Researcher: The binder covers a mostly helical surface of an ATP-binding protein from a Cyclobacteriaceae bacterium, where hydrophobic side chains lie among charged ones.

The target sequence: MKNSIQISCKRQNLKDVRKFVASNLEQTKLTAVDINALILAVDEVCANVIIHSNKCDENQKLEVFAELKKEEVIFEVIDNGLGYDLRKHEAPNLKDIVKAKRKGGVGLLLVQKIMDEIDFVPYNKGHIIRLVKHI

The starting minibinder, 72 residues long: SRRRRRRRRRERRAELLAALAGLSPEEYAEIMRDAREIFPRVAERYGGDMSPDQLEAFFEVIVAILRREAAQ

This is the structural model for those sequences.
Amino acid sequence: MKNSIQISCKRQNLKDVRKFVASNLEQTKLTAVDINALILAVDEVCANVIIHSNKCDENQKLEVFAELKKEEVIFEVIDNGLGYDLRKHEAPNLKDIVKAKRKGGVGLLLVQKIMDEIDFVPYNKGHIIRLVKHI
Amino acid sequence: SRRRRRRRRRERRAELLAALAGLSPEEYAEIMRDAREIFPRVAERYGGDMSPDQLEAFFEVIVAILRREAAQ
């Protein structure tokens, strides 16, 4: 089953994305912690698009797709701007971020720690950020 | 519903405590200290519209990740 939500590019609308993600996971056998991890990961990607994309001001829309399959769940976030390829980040342990007192990139590092696969797919003038979790 | 929401919160807390049950007091304290350092950085990005339950849920996710890393 494949669903989508479209919101105006405003951080206060992220609550609707969180509800959308939760509703798409309702029928799974995932634990509450795993469900909340997926909510956090999608939320962080959407927040990153809203904050940093030059094609996501409040007159524009952010779209998120969700697809629940038998052995995986897929979330796709449409970024009409240049975006940022998460796969290029090093994925250190979170403990090392704290030890080194690094300030940037913590949210995106969490996405890397939560998701099993992250893809960047060209789409129109931007890209799709594709997030896969095996279930 | 609010009943379903409360049940999910109790389930999350129970799962977190079970995950931490095998830790020494020192390991537990270190994980919680690191989570308290990381969590505000994440929470800042969402503004003030998150409920206390959602904030607690995200904190629990961070704790779970740190626990998993410690076991590796």

Modeller: Every structure and every effect on binding here comes from computational prediction, not measurement. Each variant makes substitutions in the incumbent, the best binder so far.

Researcher: Do lysine in place of Ile65 and valine in place of Leu66, in helix 3, strengthen or weaken the complex?

Modeller: They are predicted to weaken it greatly, leaving no reliable pose. Both original residues touch target Leu94, and Ile65 also meets target Lys113 and Ile114. Adding charge and shortening a neighbour probably spoils this largely hydrophobic patch.

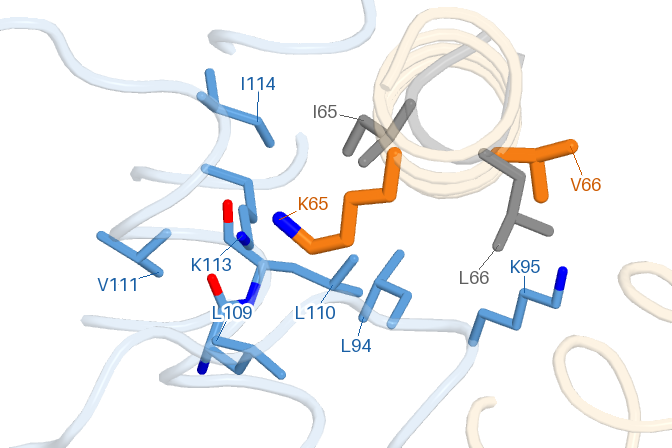
Lysine in place of Ile65 and valine in place of Leu66, overlaid on the earlier pose, with old side chains gray, new ones orange and target residues, including Leu94 and Ile114, blue. Here and below, any dashes link polar atoms that lie close in one sampled model; the discussion ignores those that don't recur across predictions.

Researcher: True or false: asparagine in place of Arg12, in helix 1, with phenylalanine in place of Leu66 changes binding very little.

Modeller: False; predicted binding deteriorates. Position 12 loses target Ala32. Phe66 keeps target Leu94 and adds Val98, but binder Ile38 loses that leucine, suggesting the ring displaces existing packing.

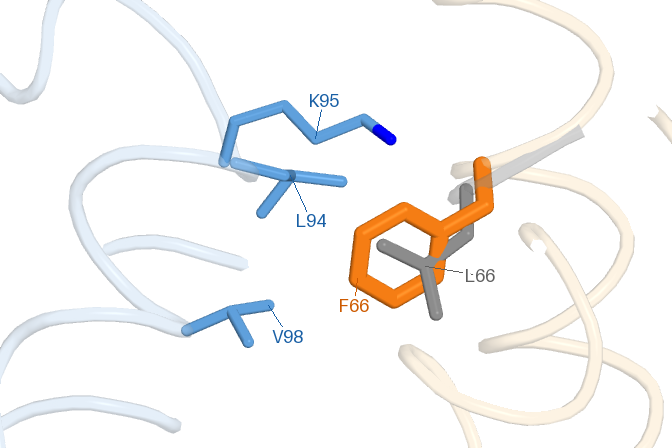
Phenylalanine in place of Leu66, near target Leu94 and Val98.

Researcher: Against the incumbent, does serine in place of loop residue Asp49, with leucine in place of Phe58 in helix 3, improve binding?

Modeller: No, modelled binding declines. Serine gives up a salt bridge to target Arg18, and the smaller leucine keeps target Leu40 but loses Ile39. Either loss could matter.

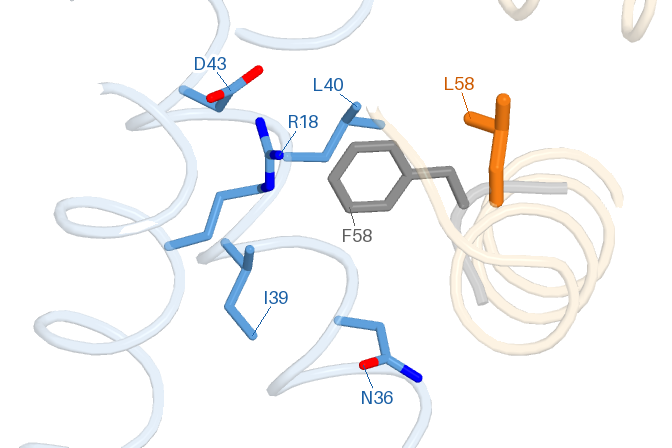
Leucine in place of Phe58, near target Ile39 and Leu40.

Researcher: Is the complex stronger or weaker with alanine in place of Glu15 in helix 1 and tryptophan in place of Arg41 in helix 2?

Modeller: Neither, by prediction, so the starting design stays. Hydrogen bonds to the target backbone disappear, Glu15's at Ala32 and Val33 and Arg41's at Arg102, while tryptophan still rests against target Val106. Those bonds seem dispensable here.

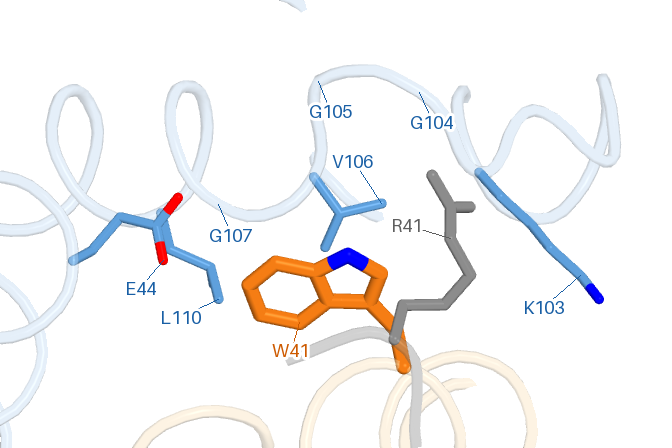
Tryptophan in place of Arg41, near target Val106.

Researcher: True or false: leucine in place of Asp49, with valine in place of Ala64 in helix 3, makes little difference.

Modeller: False; predicted binding improves, and both carry forward. Leu49 trades the salt bridge with target Arg18 for packing against target Arg11, whose long side chain offers nonpolar surface. Val64 settles against target Val33, which alanine only grazes. Added hydrophobic contact plausibly helps at either site.

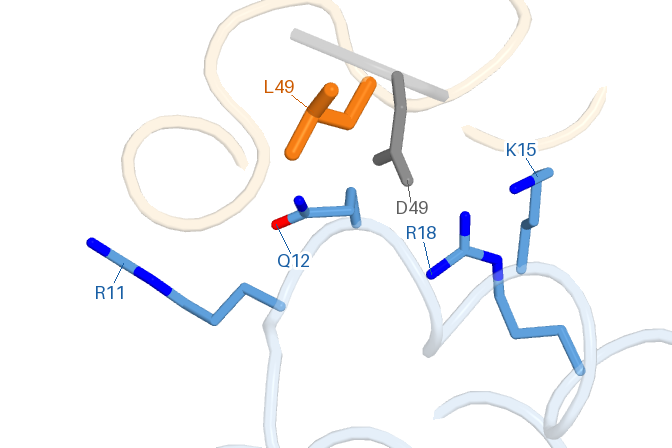
Leucine in place of Asp49, near target Arg11 and Arg18.

Researcher: Does alanine in place of Glu26 with arginine in place of Tyr46, both in helix 2, improve on the new incumbent?

Modeller: No, computed binding is on a par, so neither is kept. Position 26 has no lasting target contact either way. Arg46 replaces tyrosine's hydrogen bonds to target Asp43 and Glu44 with salt bridges, apparently an even exchange.

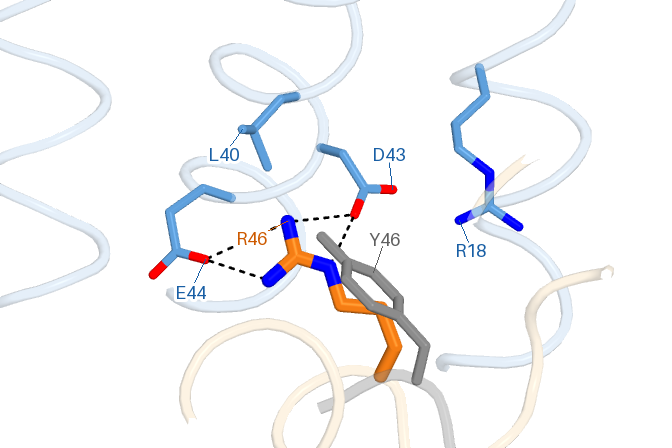
Arginine in place of Tyr46, near target Asp43 and Glu44.

Researcher: Do isoleucine in place of Glu15 and tyrosine in place of Leu66 strengthen or weaken the complex?

Modeller: They weaken the modelled complex. Ile15 touches target Val33 but cannot make glutamate's hydrogen bonds. Tyr66 hydrogen-bonds to the backbone of target Leu94, yet binder Ile38 again loses that residue. Since alanine at 15 is tolerated, the ring is the likelier culprit.

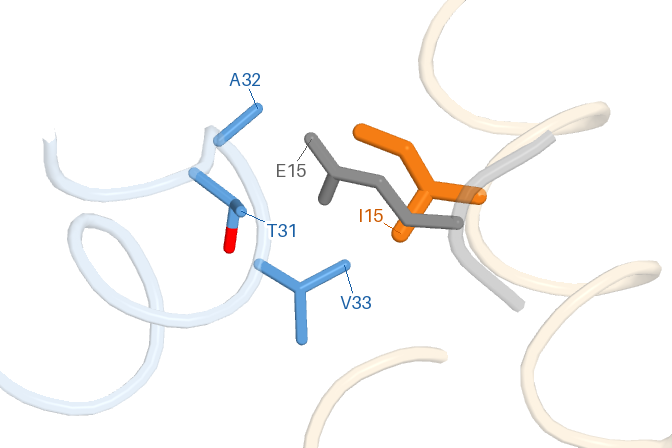
Isoleucine in place of Glu15, near target Thr31, Ala32 and Val33.

Researcher: True or false: tryptophan in place of Arg41 with tyrosine in place of Phe58 hardly changes binding.

Modeller: True, as predicted, and the incumbent stays. Trp41 lies along target Lys101 to Lys103, without arginine's backbone hydrogen bond. Tyr58 preserves the ring's packing and hydrogen-bonds to target Asp43, while binder Tyr46 loses its bond there. Gains and losses may cancel.

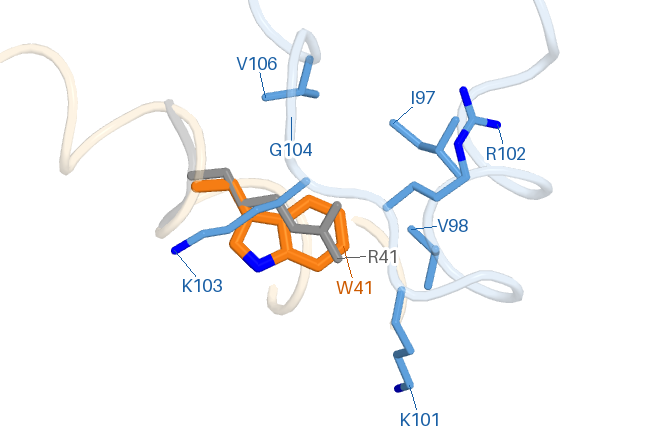
Tryptophan in place of Arg41, near target Lys101, Arg102 and Lys103.

Researcher: Does binding improve with isoleucine in place of Glu30 in helix 2 and arginine in place of Glu69 in helix 3?

Modeller: No, predicted binding falls sharply, and the pose changes. Glu30's salt bridge to target Lys95 goes, as does Glu69's to target Lys113, and Arg69 ends up near the likewise positive target Arg18. The acids probably help orient the binder.

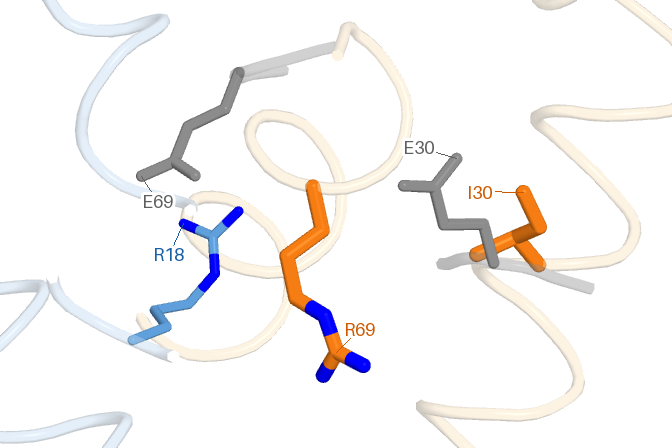
Arginine in place of Glu69 and isoleucine in place of Glu30, with target Arg18 and the old binder overlaid on the new pose.

Researcher: Is the complex stronger or weaker with aspartate in place of Arg8 in helix 1 and leucine in place of Val42 in helix 2?

Modeller: Stronger, by prediction, making this the incumbent. Leucine packs against target Leu40 and Leu110, which the shorter valine only skims. Asp8 just brushes target Ala32, where arginine has no stable contact. Better hydrophobic filling is the likelier cause, though not isolated, and the gain comes despite binder Tyr46 losing its hydrogen bonds to the target.

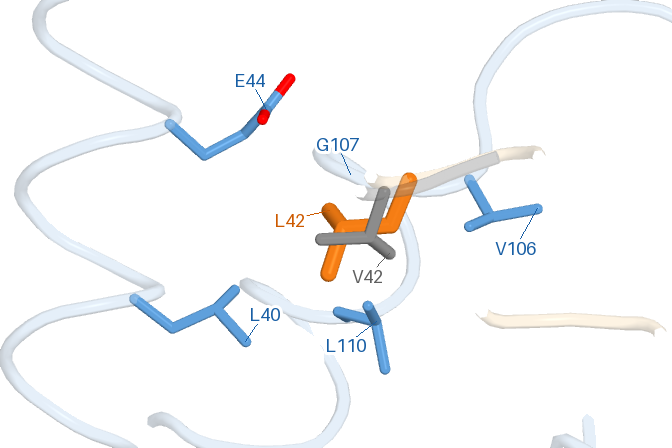
Leucine in place of Val42, near target Leu40 and Leu110.

Researcher: True or false: glutamine in place of Glu11 with alanine in place of Glu15, both in helix 1, changes binding very little.

Modeller: True; expected binding is similar, and neither is adopted. Position 11 only grazes target Ala32 either way. Ala15 retains contact with target Val33, and glutamate's hydrogen bonds again appear expendable.

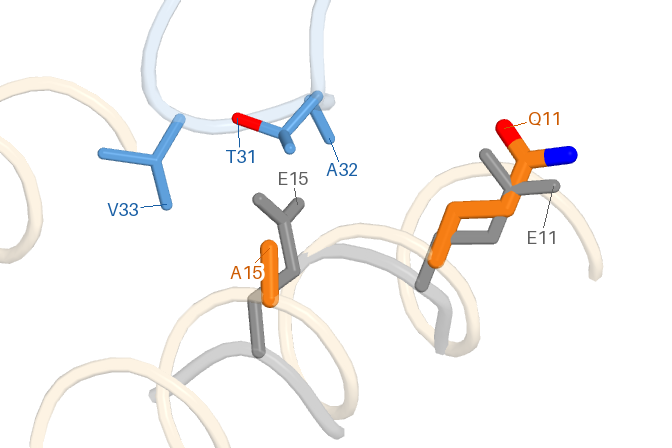
Alanine in place of Glu15 and glutamine in place of Glu11, near target Thr31, Ala32 and Val33.

Researcher: Does leucine in place of Arg4 in helix 1, with valine in place of Glu60 in helix 3, improve on the incumbent?

Modeller: No, computed binding declines. Leucine forfeits Arg4's salt bridge with target Glu26, while position 60 stays at the fringe of target Val33. The lost charge pair may explain it.

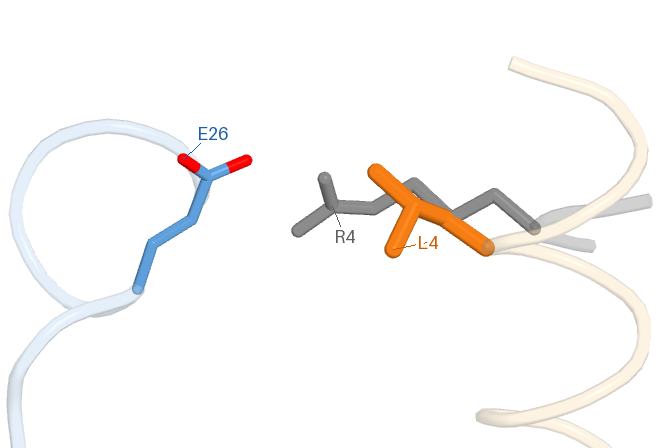
Leucine in place of Arg4, with target Glu26.

Researcher: Do leucine in place of Tyr46 and alanine in place of Val64 strengthen or weaken the complex?

Modeller: They weaken it severely in the prediction, with no dependable placement of the binder. Alanine presumably gives up valine's packing on target Val33, but the starting design docks with Ala64, and Tyr46 now scarcely reaches target Asp43. The contacts don't explain so large a drop.

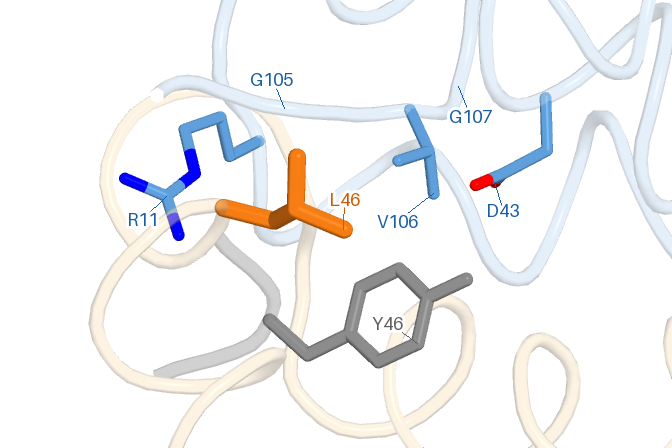
Leucine in place of Tyr46, overlaid on the earlier pose near target Arg11 and Asp43.

Researcher: True or false: phenylalanine in place of both Ile38 and Leu42, in helix 2, makes little difference.

Modeller: False; predicted binding deteriorates drastically, and the pose becomes uncertain. In the incumbent, Ile38 fits against target Leu94 and Val98, and Leu42 against target Leu40 and Leu110. Two rigid rings are probably too bulky there.

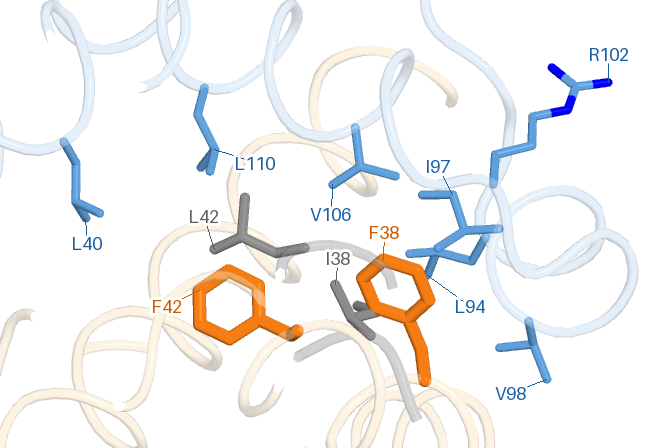
Phenylalanine in place of Ile38 and Leu42, near target Leu40, Leu94, Val98 and Leu110.

Researcher: Is binding better with glutamine in place of Glu15 and methionine in place of Leu42?

Modeller: No, modelled binding declines. Gln15 keeps a hydrogen bond to the backbone of target Ala32 but loses those to Thr31 and Val33. Met42 holds target Leu110 but loses Leu40. Given the tolerance for alanine at 15, methionine's poorer fit seems more important.

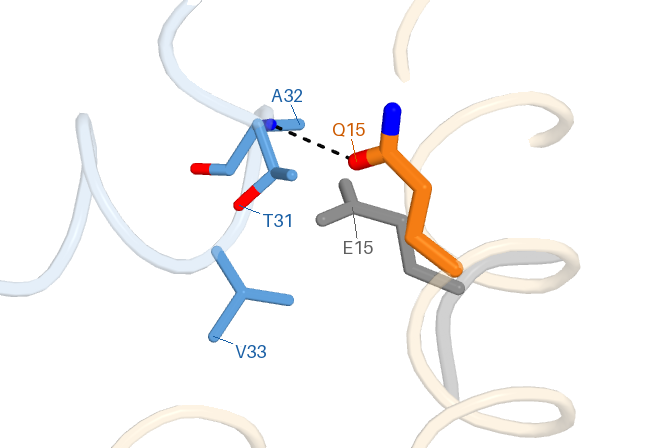
Glutamine in place of Glu15, near target Thr31, Ala32 and Val33.

Researcher: Is the complex stronger or weaker with glutamate in place of loop residue Gly47 and lysine in place of Arg68 in helix 3?

Modeller: Far weaker, by prediction, with no trustworthy pose. Arg68 forms a salt bridge with target Asp34 that the shorter lysine might miss. Gly47 has no persistent target contact, but may allow a backbone turn that glutamate resists. The two effects cannot be separated.

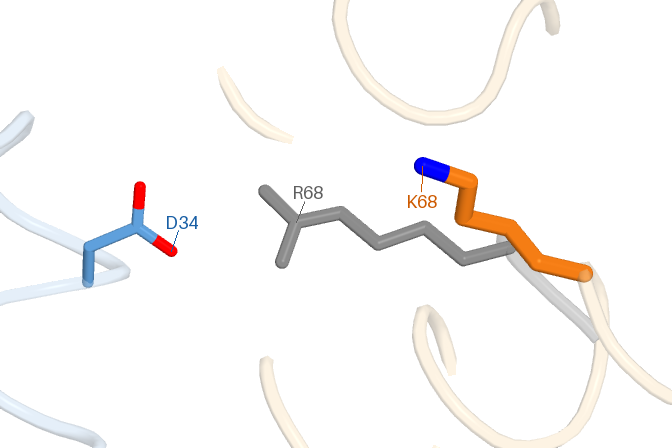
Lysine in place of Arg68, overlaid on the earlier pose near target Asp34.

Researcher: Which design is best overall?

Modeller: The one with aspartate in place of Arg8, leucine in place of both Val42 and Asp49, and valine in place of Ala64. It is predicted to bind far better than the start, with a confidently modelled interface.

Its sequence: SRRRRRRDRRERRAELLAALAGLSPEEYAEIMRDAREIFPRLAERYGGLMSPDQLEAFFEVIVVILRREAAQ

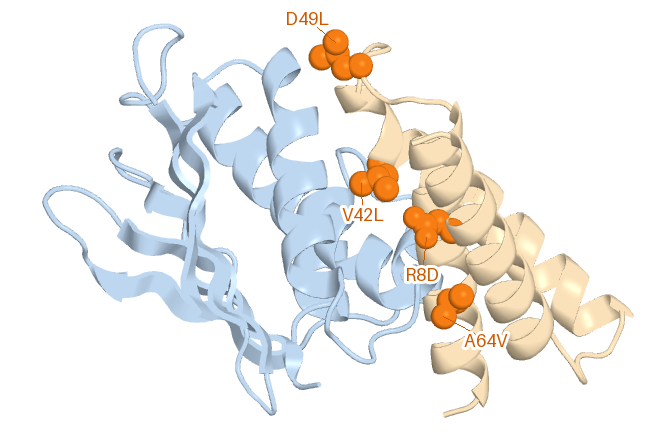
The whole final complex, with the target pale blue, the binder pale orange and side chains that differ from the start as orange spheres.

Researcher: What does this target want from a binder?

Modeller: The predictions favor a closely fitted hydrophobic core: binder Leu42 against target Leu40 and Leu110, binder Ile38, Ile65 and Leu66 around target Leu94, and an aromatic ring at 58 over target Ile39 and Leu40. Nearby, they favor leucine at 49 against target Arg11 and valine at 64 against target Val33.

Around that core, they favor complementary charges: binder Glu30 and Glu69 facing target Lys95 and Lys113, and binder Arg4 and Arg68 facing target Glu26 and Asp34. Binder positions 15 and 41 look more forgiving, accepting alanine and tryptophan respectively, and 46 takes tyrosine or arginine beside the target's acids.

Because the substitutions come in pairs, individual roles remain inferences. The predictions nevertheless argue against charge at 65, rings at 66 or at 38 and 42 together, methionine at 42, leucine at 46 or 58, and glutamate in place of Gly47.